# Nanobody variants against a luciferase-like domain-containing protein

The surface covered by this nanobody, on a luciferase-like domain-containing protein, centred on a β-strand with backbone groups available for hydrogen bonding. A helix and a loop rich in charged residues lay nearby.

Target sequence: MTTRERARAKANTQQMAQYTELWIVGHPADVAALVHTASRSGLLAYVSPPASMGGDDPRIRRYLRLRAHRTR

Starting nanobody (VHH): EVQLVESGGGVVQPGGSLRLSCAASGFTISYWSMYWYRQAAGIERELIASISRRGSIKYVDSVKGRFTISRDNSENTMYLQMNSLRAEDTGLYYCAKPGLVIWIFRPPIEIIELVWGQGTLVTVSS

Structure prediction before any mutation:
């Protein structure tokens, strides 16, 4: 294994460890409260636009990417 | 907006029967998994019966054969028929539905927060 291959494998592992990915499904107000809390924590790196669950389900769905831990 | 209201609790003798109702508003009951829980004094709430969206039914062993879960879509109401009641069945009975759900990818974890009714009291005493 070359030095570049080791460095790339290590970087990929570290990048994946920096984020927690999750889906949140719930009523718009509940989802908004969780997103707001995540944003105020300083850990929220990305949040998707809300999407409906379809059919008669009144809930919405959002995807979030959180920093796995604070590093600074 | 979403409400679950339990009714039908009361005082009965051992061996008696009660039928609990869970009236739903703000959502269509047949599109959801629905649950019955009970809580005796000093104990955490216990799942006792469930019915899935597709109609698959499960019971805990302690009530199997004595309790029957059902729902009436025209009334938007879920029921729990309780027969052969025992003293240990005494407690608050709650219906519940899924509300907030979180799926975490790494590690793979699912967290489900339930929406609860206020409960109806069942007392089995001689």
């Amino acid at each position: 294994m070359t030095t570049r291959e080791r460095a790339r494998a290590k970087a990929n592992t570290q990048q994946m460890a920096q984020y927690t990915e999750l889906w949140i499904v719930g009523h718009p107000a509940d989802v908004a409260a969780l997103v707001h809390t995540a944003s105020r924590s300083g850990l929220l790196a990305y949040v998707s636009p809300p999407a409906s669950m379809g059919g008669d389900d009144p809930r919405i769905r959002r995807y979030l990417r959180l920093r796995a831990h604070r590093t600074r | 907006e979403v409400q679950l209201v339990e009714s039908g609790g009361g005082v009965v003798q051992p061996g008696g029967s009660l039928r609990l109702s869970c009236a739903a508003s703000g959502f269509t009951i047949s599109y959801w998994s629905m649950y019955w829980y009970r809580q005796a004094a000093g104990i955490e709430r216990e799942l006792i019966a469930s019915i899935s969206r597709r109609g698959s039914i499960k019971y805990v062993d302690s009530v199997k054969g004595r309790f029957t879960i059902s729902r009436d879509n025209s009334e938007n109401t879920m029921y729990l028929q309780m027969n052969s009641l025992r003293a240990e069945d005494t407690g608050l009975y709650y219906c519940a539905k899924p509300g907030l759900v979180i799926w975490i990818f790494r590690p793979p974890i699912e967290i489900i927060e339930l929406v609860w009714g206020q409960g109806t009291l069942v007392t089995v005493s001689s």

Residues are numbered sequentially along each chain, without an antibody numbering scheme. All structures and binding effects were computed rather than measured, and may be in error.

In the starting design, the binder's third complementarity-determining region (CDR3) ran along the target strand. Its Val101, Trp103 and Phe105 formed backbone hydrogen bonds with target Val25, Trp23 and Glu21, respectively, while its Leu100 and Ile102 rested against target Leu34 and Leu22. From CDR1, Tyr31 and Trp32 covered the target loop from Asp56 to Arg59. This design was the first baseline, the term used for the best design so far, from which each variant was made.

## V101E

The CDR3 replacement V101E left predicted affinity about the same. Glutamate kept valine's backbone hydrogen bond with target Val25 and added a salt bridge to target Arg59. The cost of stripping water from the charges may have offset their attraction. The baseline kept Val101.

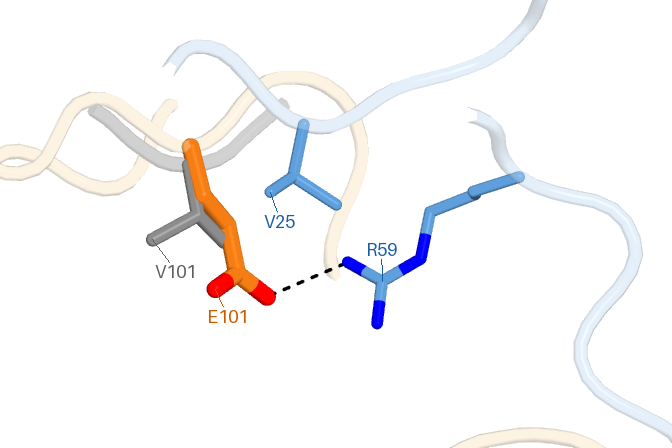
V101E beside target Val25 and Arg59, with the old side chain gray, the new one orange and target residues blue. Throughout, dashed lines are the polar contacts of just the one model drawn; only those that persist from model to model count as bonds in the text.

## W103N/R106P

The variant W103N/R106P scored below the baseline. Binder Trp103 had lain against target Trp23 and Val25, whereas Arg106 had only grazed target Met16. The variant could not be placed reliably. Loss of the broad indole surface was a plausible cause, but the two replacements were not separated.

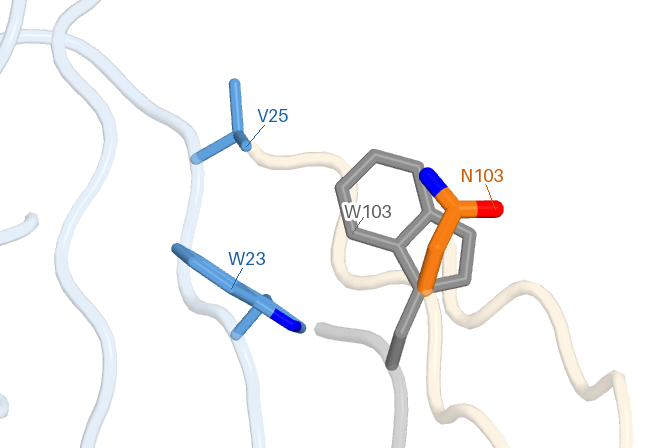
W103N laid onto the baseline pose, with target Trp23 and Val25.

## G99Y/V101Y

With G99Y/V101Y, the modelled interface deteriorated. Both original CDR3 residues had hydrogen-bonded through their backbones, Gly99 to target Arg59 and Val101 to target Val25. Two bulky rings may have crowded this stretch, although no dependable model of the complex emerged to show it.

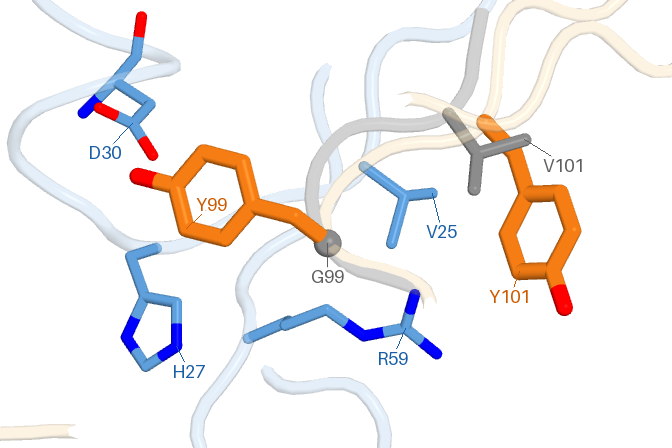
G99Y/V101Y superimposed on the baseline pose, with target Val25, His27, Asp30 and Arg59.

## V101I/R106L

Predicted affinity fell with V101I/R106L. These replacements enlarged the binder residue paired with target Val25 and removed a charge near target Met16. Both added hydrophobic character, yet the binder's position became uncertain, and the earlier contacts did not explain why.

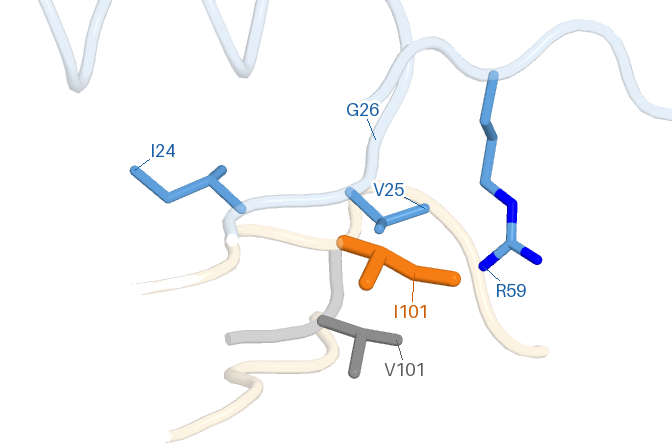
V101I laid onto the baseline pose, with target Ile24, Val25, Gly26 and Arg59.

## P98L

P98L gave a poorer predicted binder. Pro98, near the start of CDR3, had made only slight contact with target Arg59, and the leucine variant had no well-defined placement. Because proline restricts the backbone, its contribution may have been to shape the loop.

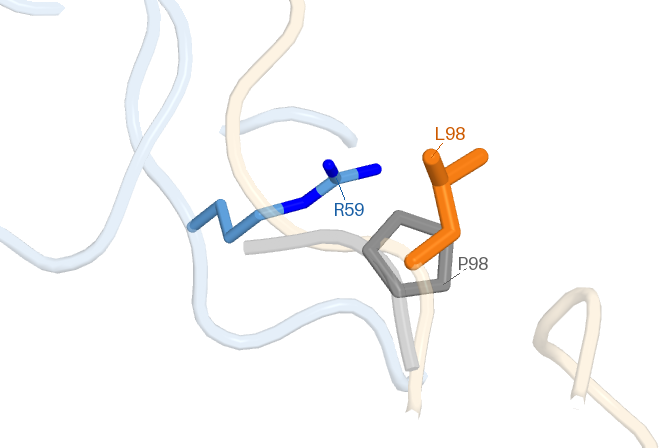
P98L superimposed on the baseline pose, with target Arg59.

## I104L

The I104L variant scored about level with the baseline. Binder Ile104 had brushed target Thr20, Glu21 and Leu22. Leucine, its differently branched isomer, made no persistent contact, and the nanobody adopted a different pose, so the similar outcome did not imply a preserved interface. Ile104 was retained.

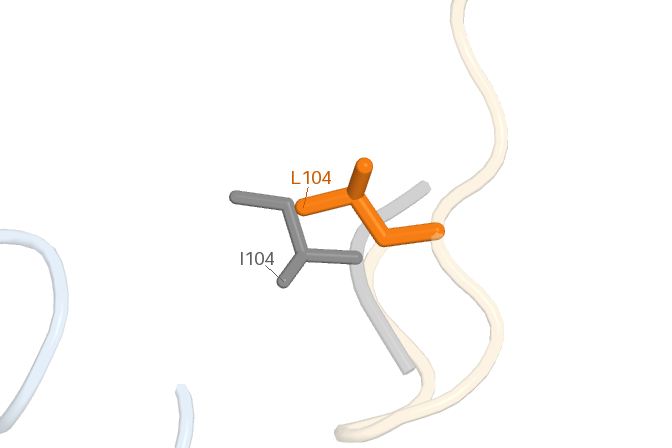
I104L with the earlier binder laid onto the new pose and no target residue near enough to draw.

## Y31H/R106P

With Y31H/R106P, the modelled interface improved. In CDR1, His31 touched target Asp56 more lightly than tyrosine had. In CDR3, Pro106 kept a glancing contact with target Met16 and also brushed Tyr19 and Thr20, while binder Phe105 lost its packing against target Glu21.

These contacts offered no clear explanation. Proline may have steadied the end of the paired segment, but neither replacement could be credited alone. Its presence here did suggest that W103N had been the liability in W103N/R106P. This variant became the baseline.

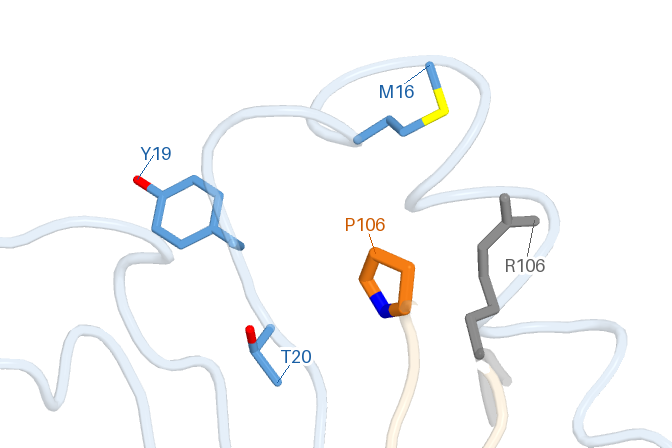
R106P with target Met16, Tyr19 and Thr20.

## G99K

Predicted affinity rose sharply with G99K. Glycine's backbone hydrogen bond to target Arg59 gave way to packing of the lysine against Asp30 in the target helix. A long, positively charged side chain plausibly suited this acidic site, although no salt bridge was modelled there.

The effects extended beyond CDR3. Binder His31 now rested on target Pro58, and Arg53 of CDR2 formed a salt bridge with target Asp56 and packed against Asp57. Part of the gain may therefore have come from better seating of the other loops. Lys99 was carried forward.

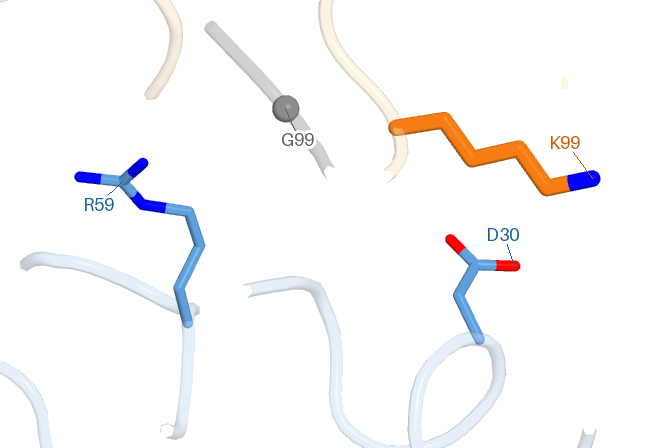
G99K with target Asp30 and Arg59.

## K99Y/I104H

The variant K99Y/I104H scored far below the new baseline. An uncharged ring replaced the lysine lying against target Asp30, and a polar ring replaced the isoleucine beside the target strand. No reliable pose was found, and either replacement could have been responsible.

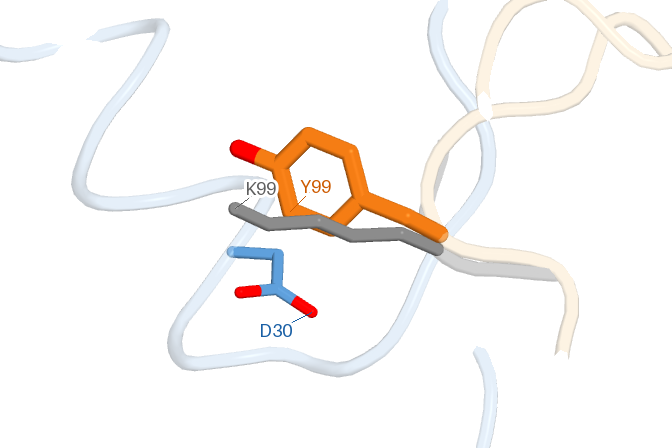
K99Y laid onto the baseline pose, with target Asp30.

## R53K/I102V

R53K/I102V was predicted to bind much worse. Binder Arg53 had engaged target Asp56 and Asp57, and Ile102 had packed against target Leu22 and Leu34. Neither new residue held a steady contact. The pose shifted, separating binder His31 and Trp32 from target Pro58, and Leu100 from target Val31. Preserving charge and hydrophobicity was thus insufficient in this pair, perhaps because both side chains lost reach.

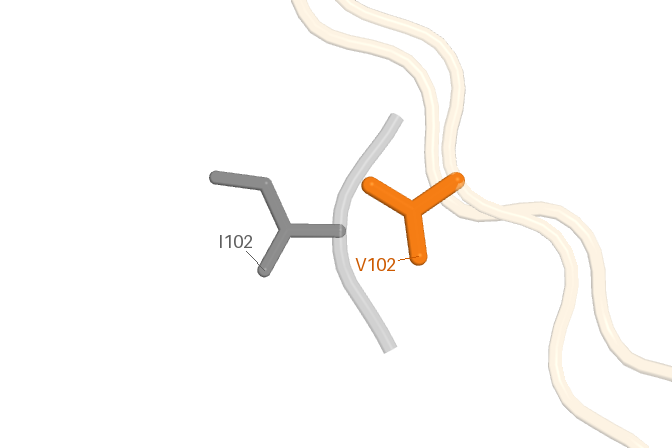
I102V with the earlier binder laid onto the new pose and no target residue within drawing range.

## W32Y/F105T

W32Y/F105T gave a better predicted binder. In CDR1, Tyr32 kept tryptophan's contacts with target Pro58 and Arg59 but gave up the one with His27. In CDR3, Thr105 preserved the backbone hydrogen bond to target Glu21 and the packing on Trp23, and added packing against Glu21.

Threonine favors extended backbones, and its small polar side chain may have suited the neighboring glutamate. The share due to each replacement remained unknown, and both entered the baseline.

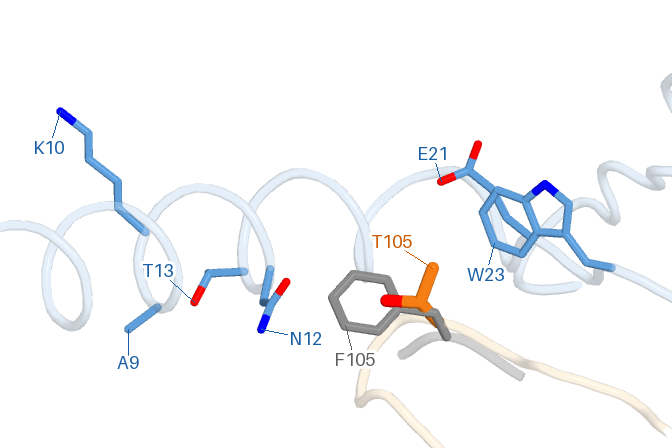
F105T with target Ala9, Lys10, Asn12, Thr13, Glu21 and Trp23.

## H31R/W103R

With H31R/W103R, the modelled interface deteriorated severely. Binder His31 had lain against target Pro58, and Trp103 had both hydrogen-bonded and packed with target Trp23. The nanobody took a different pose in which neither arginine found a lasting partner. Flexible, charged chains were apparently poor substitutes for rings at one or both sites.

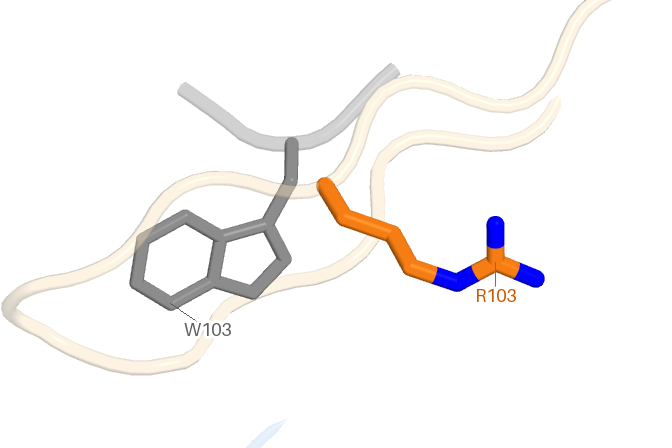
W103R with the earlier binder superimposed on the new pose and no target residue close enough to show.

## H31E/I104H

Predicted affinity fell steeply with H31E/I104H. The variant could not be positioned with confidence. Glutamate, replacing the histidine on target Pro58, might have been repelled by nearby target Asp56 and Asp57, but its effect could not be distinguished from that of the CDR3 replacement.

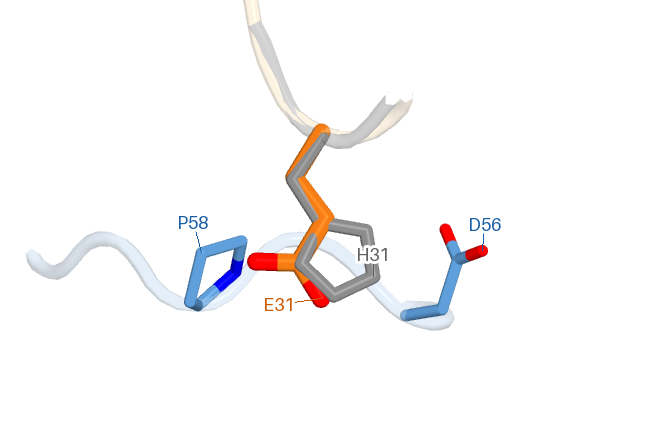
H31E laid onto the baseline pose, with target Asp56 and Pro58.

## R53H

The single replacement R53H gave a far poorer predicted binder. In the baseline, Arg53 formed salt bridges with target Asp56 and Asp57, despite the like charge of target Arg59 nearby. Histidine made no stable contact, and binder Tyr32 lost its packing on target Pro58. Being shorter and mostly neutral, histidine probably could not engage the acidic pair.

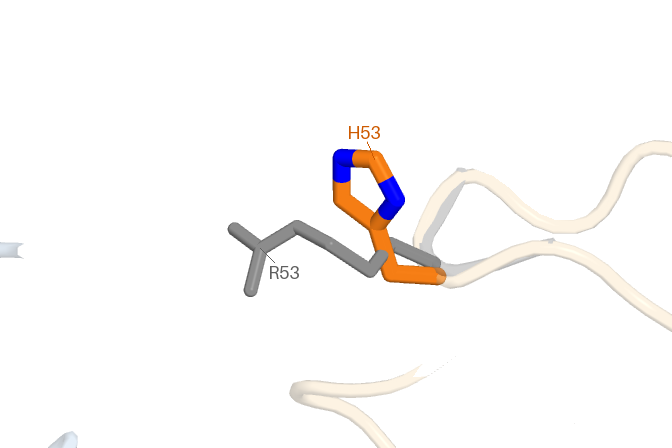
R53H with the earlier binder laid onto the new pose and no target residue near enough to draw.

## H31S

H31S scored far below the baseline. Serine lost histidine's packing against target Pro58 and found no steady alternative. In CDR3, Ile102 gained contact with target Ile24 and Trp103 with target Val25, but these additions did not compensate. The result suggested that the fit of the histidine ring against the target loop mattered in its own right.

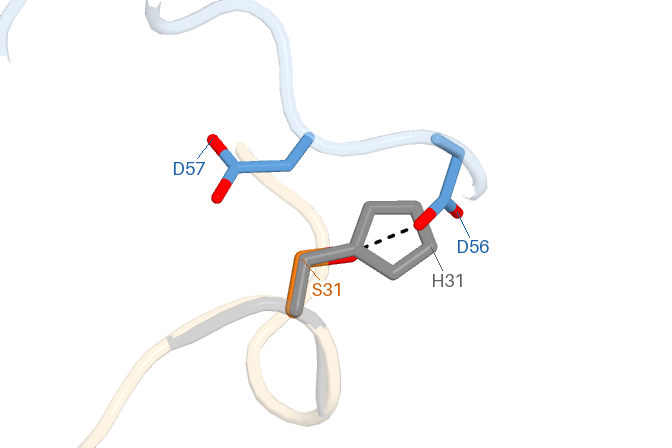
H31S with the earlier binder laid onto the new pose, beside target Asp56 and Asp57.

## R53S/I102M

The variant R53S/I102M was predicted to bind far worse. Serine lost the salt bridges to target Asp56 and Asp57, and methionine did not reproduce isoleucine's packing on target Leu22 and Leu34. The pose shifted, and binder His31 and Tyr32 both left target Pro58. Given R53H, losing arginine may have been sufficient, leaving methionine's own effect uncertain.

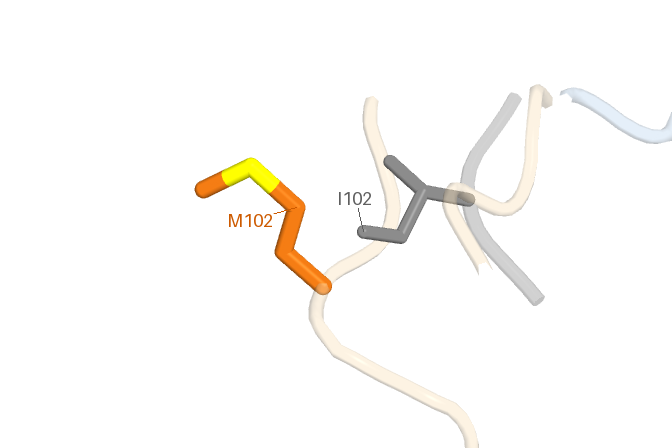
I102M with the earlier binder superimposed on the new pose and no target residue within drawing range.

## I104H

With I104H alone, predicted affinity fell greatly. Although binder Ile104 had only skimmed target Thr20, Glu21 and Leu22, the histidine variant had no trustworthy pose. Since leucine had been tolerated in the starting design, an aliphatic residue here may have supported the conformation of CDR3. This replacement could also have accounted for the outcomes of K99Y/I104H and H31E/I104H.

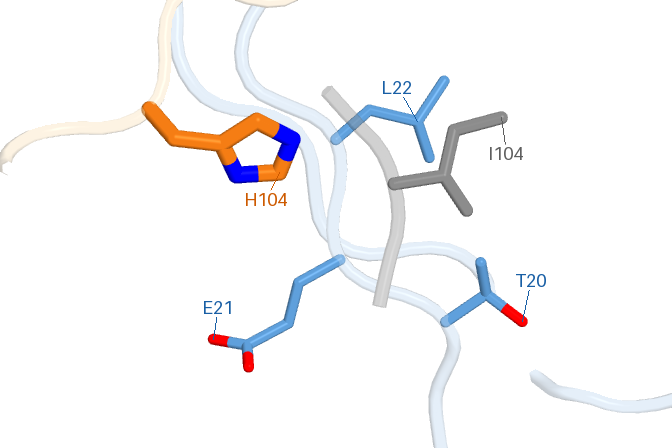
I104H laid onto the baseline pose, with target Thr20, Glu21 and Leu22.

## K99Q/V101G

The modelled interface deteriorated markedly with K99Q/V101G. Glutamine removed the positive charge beside target Asp30, while glycine may have loosened the binder backbone paired with target Val25. The complex was not reliably modelled, and the two possible causes remained unresolved.

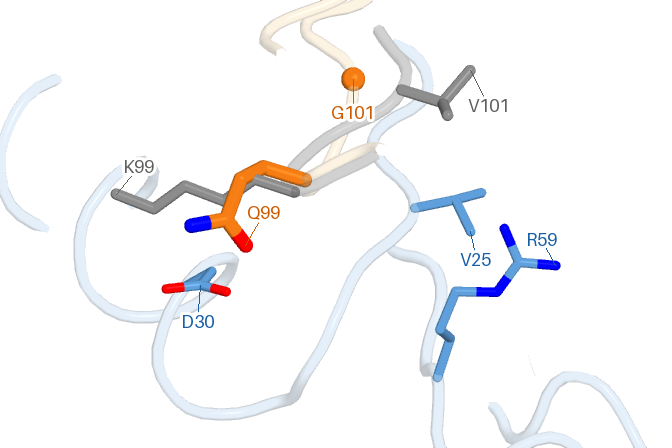
K99Q/V101G superimposed on the baseline pose, with target Val25, Asp30 and Arg59.

## K99A

K99A produced a much poorer predicted binder. Alanine lost the contact with target Asp30 and merely grazed Val25, Gly26 and His27. Binder His31 and Tyr32 left target Pro58, and Arg53 lost its salt bridge to target Asp56. New hydrogen bonds from His31 to target Asp56 and Arg59, and packing of Ile104 on target Leu22, did not make up the difference. This supported the inference that Lys99 helped seat the other binder loops.

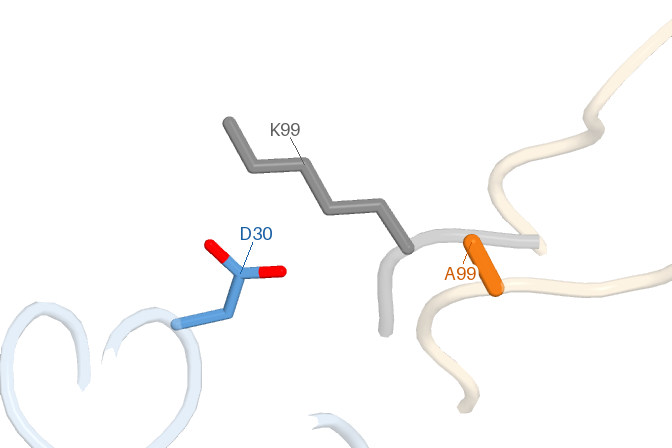
K99A with target Asp30.

## Y31H/W32Y/G99K/F105T/R106P

The best design overall carried Y31H/W32Y/G99K/F105T/R106P. It was predicted to bind far better than the start, and its interface was modelled with confidence.

Final sequence: EVQLVESGGGVVQPGGSLRLSCAASGFTISHYSMYWYRQAAGIERELIASISRRGSIKYVDSVKGRFTISRDNSENTMYLQMNSLRAEDTGLYYCAKPKLVIWITPPPIEIIELVWGQGTLVTVSS

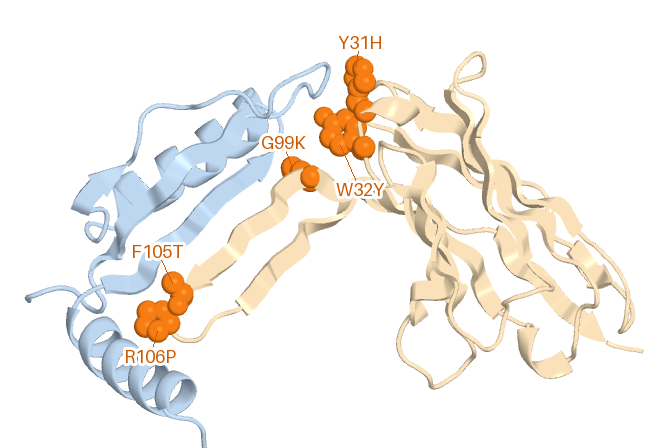
The final complex, with the target pale blue, the binder pale orange and side chains that differ from the start as orange spheres.

Against this target, the predictions favored a CDR3 whose backbone at positions 101, 103 and 105 paired with target Val25, Trp23 and Glu21. The best design held valine, tryptophan and threonine there, followed by Pro106 against target Met16, though threonine and proline each arrived with another replacement. Aliphatic side chains covered the adjoining hydrophobic surface, with Leu100 on target Val31 and Leu34, and Ile102 on target Leu22 and Leu34.

Around the strand, the predictions favored long, positive side chains at the acidic sites: Lys99 against target Asp30, and Arg53 against target Asp56 and Asp57. They also favored rings at binder positions 31 and 32, histidine and tyrosine in the best design, to cover target Pro58. The clearest changes to avoid, each predicted to weaken binding on its own, were shortening side chains as in H31S, R53H and K99A, and disturbing the lightly contacting Pro98 and Ile104 as in P98L and I104H.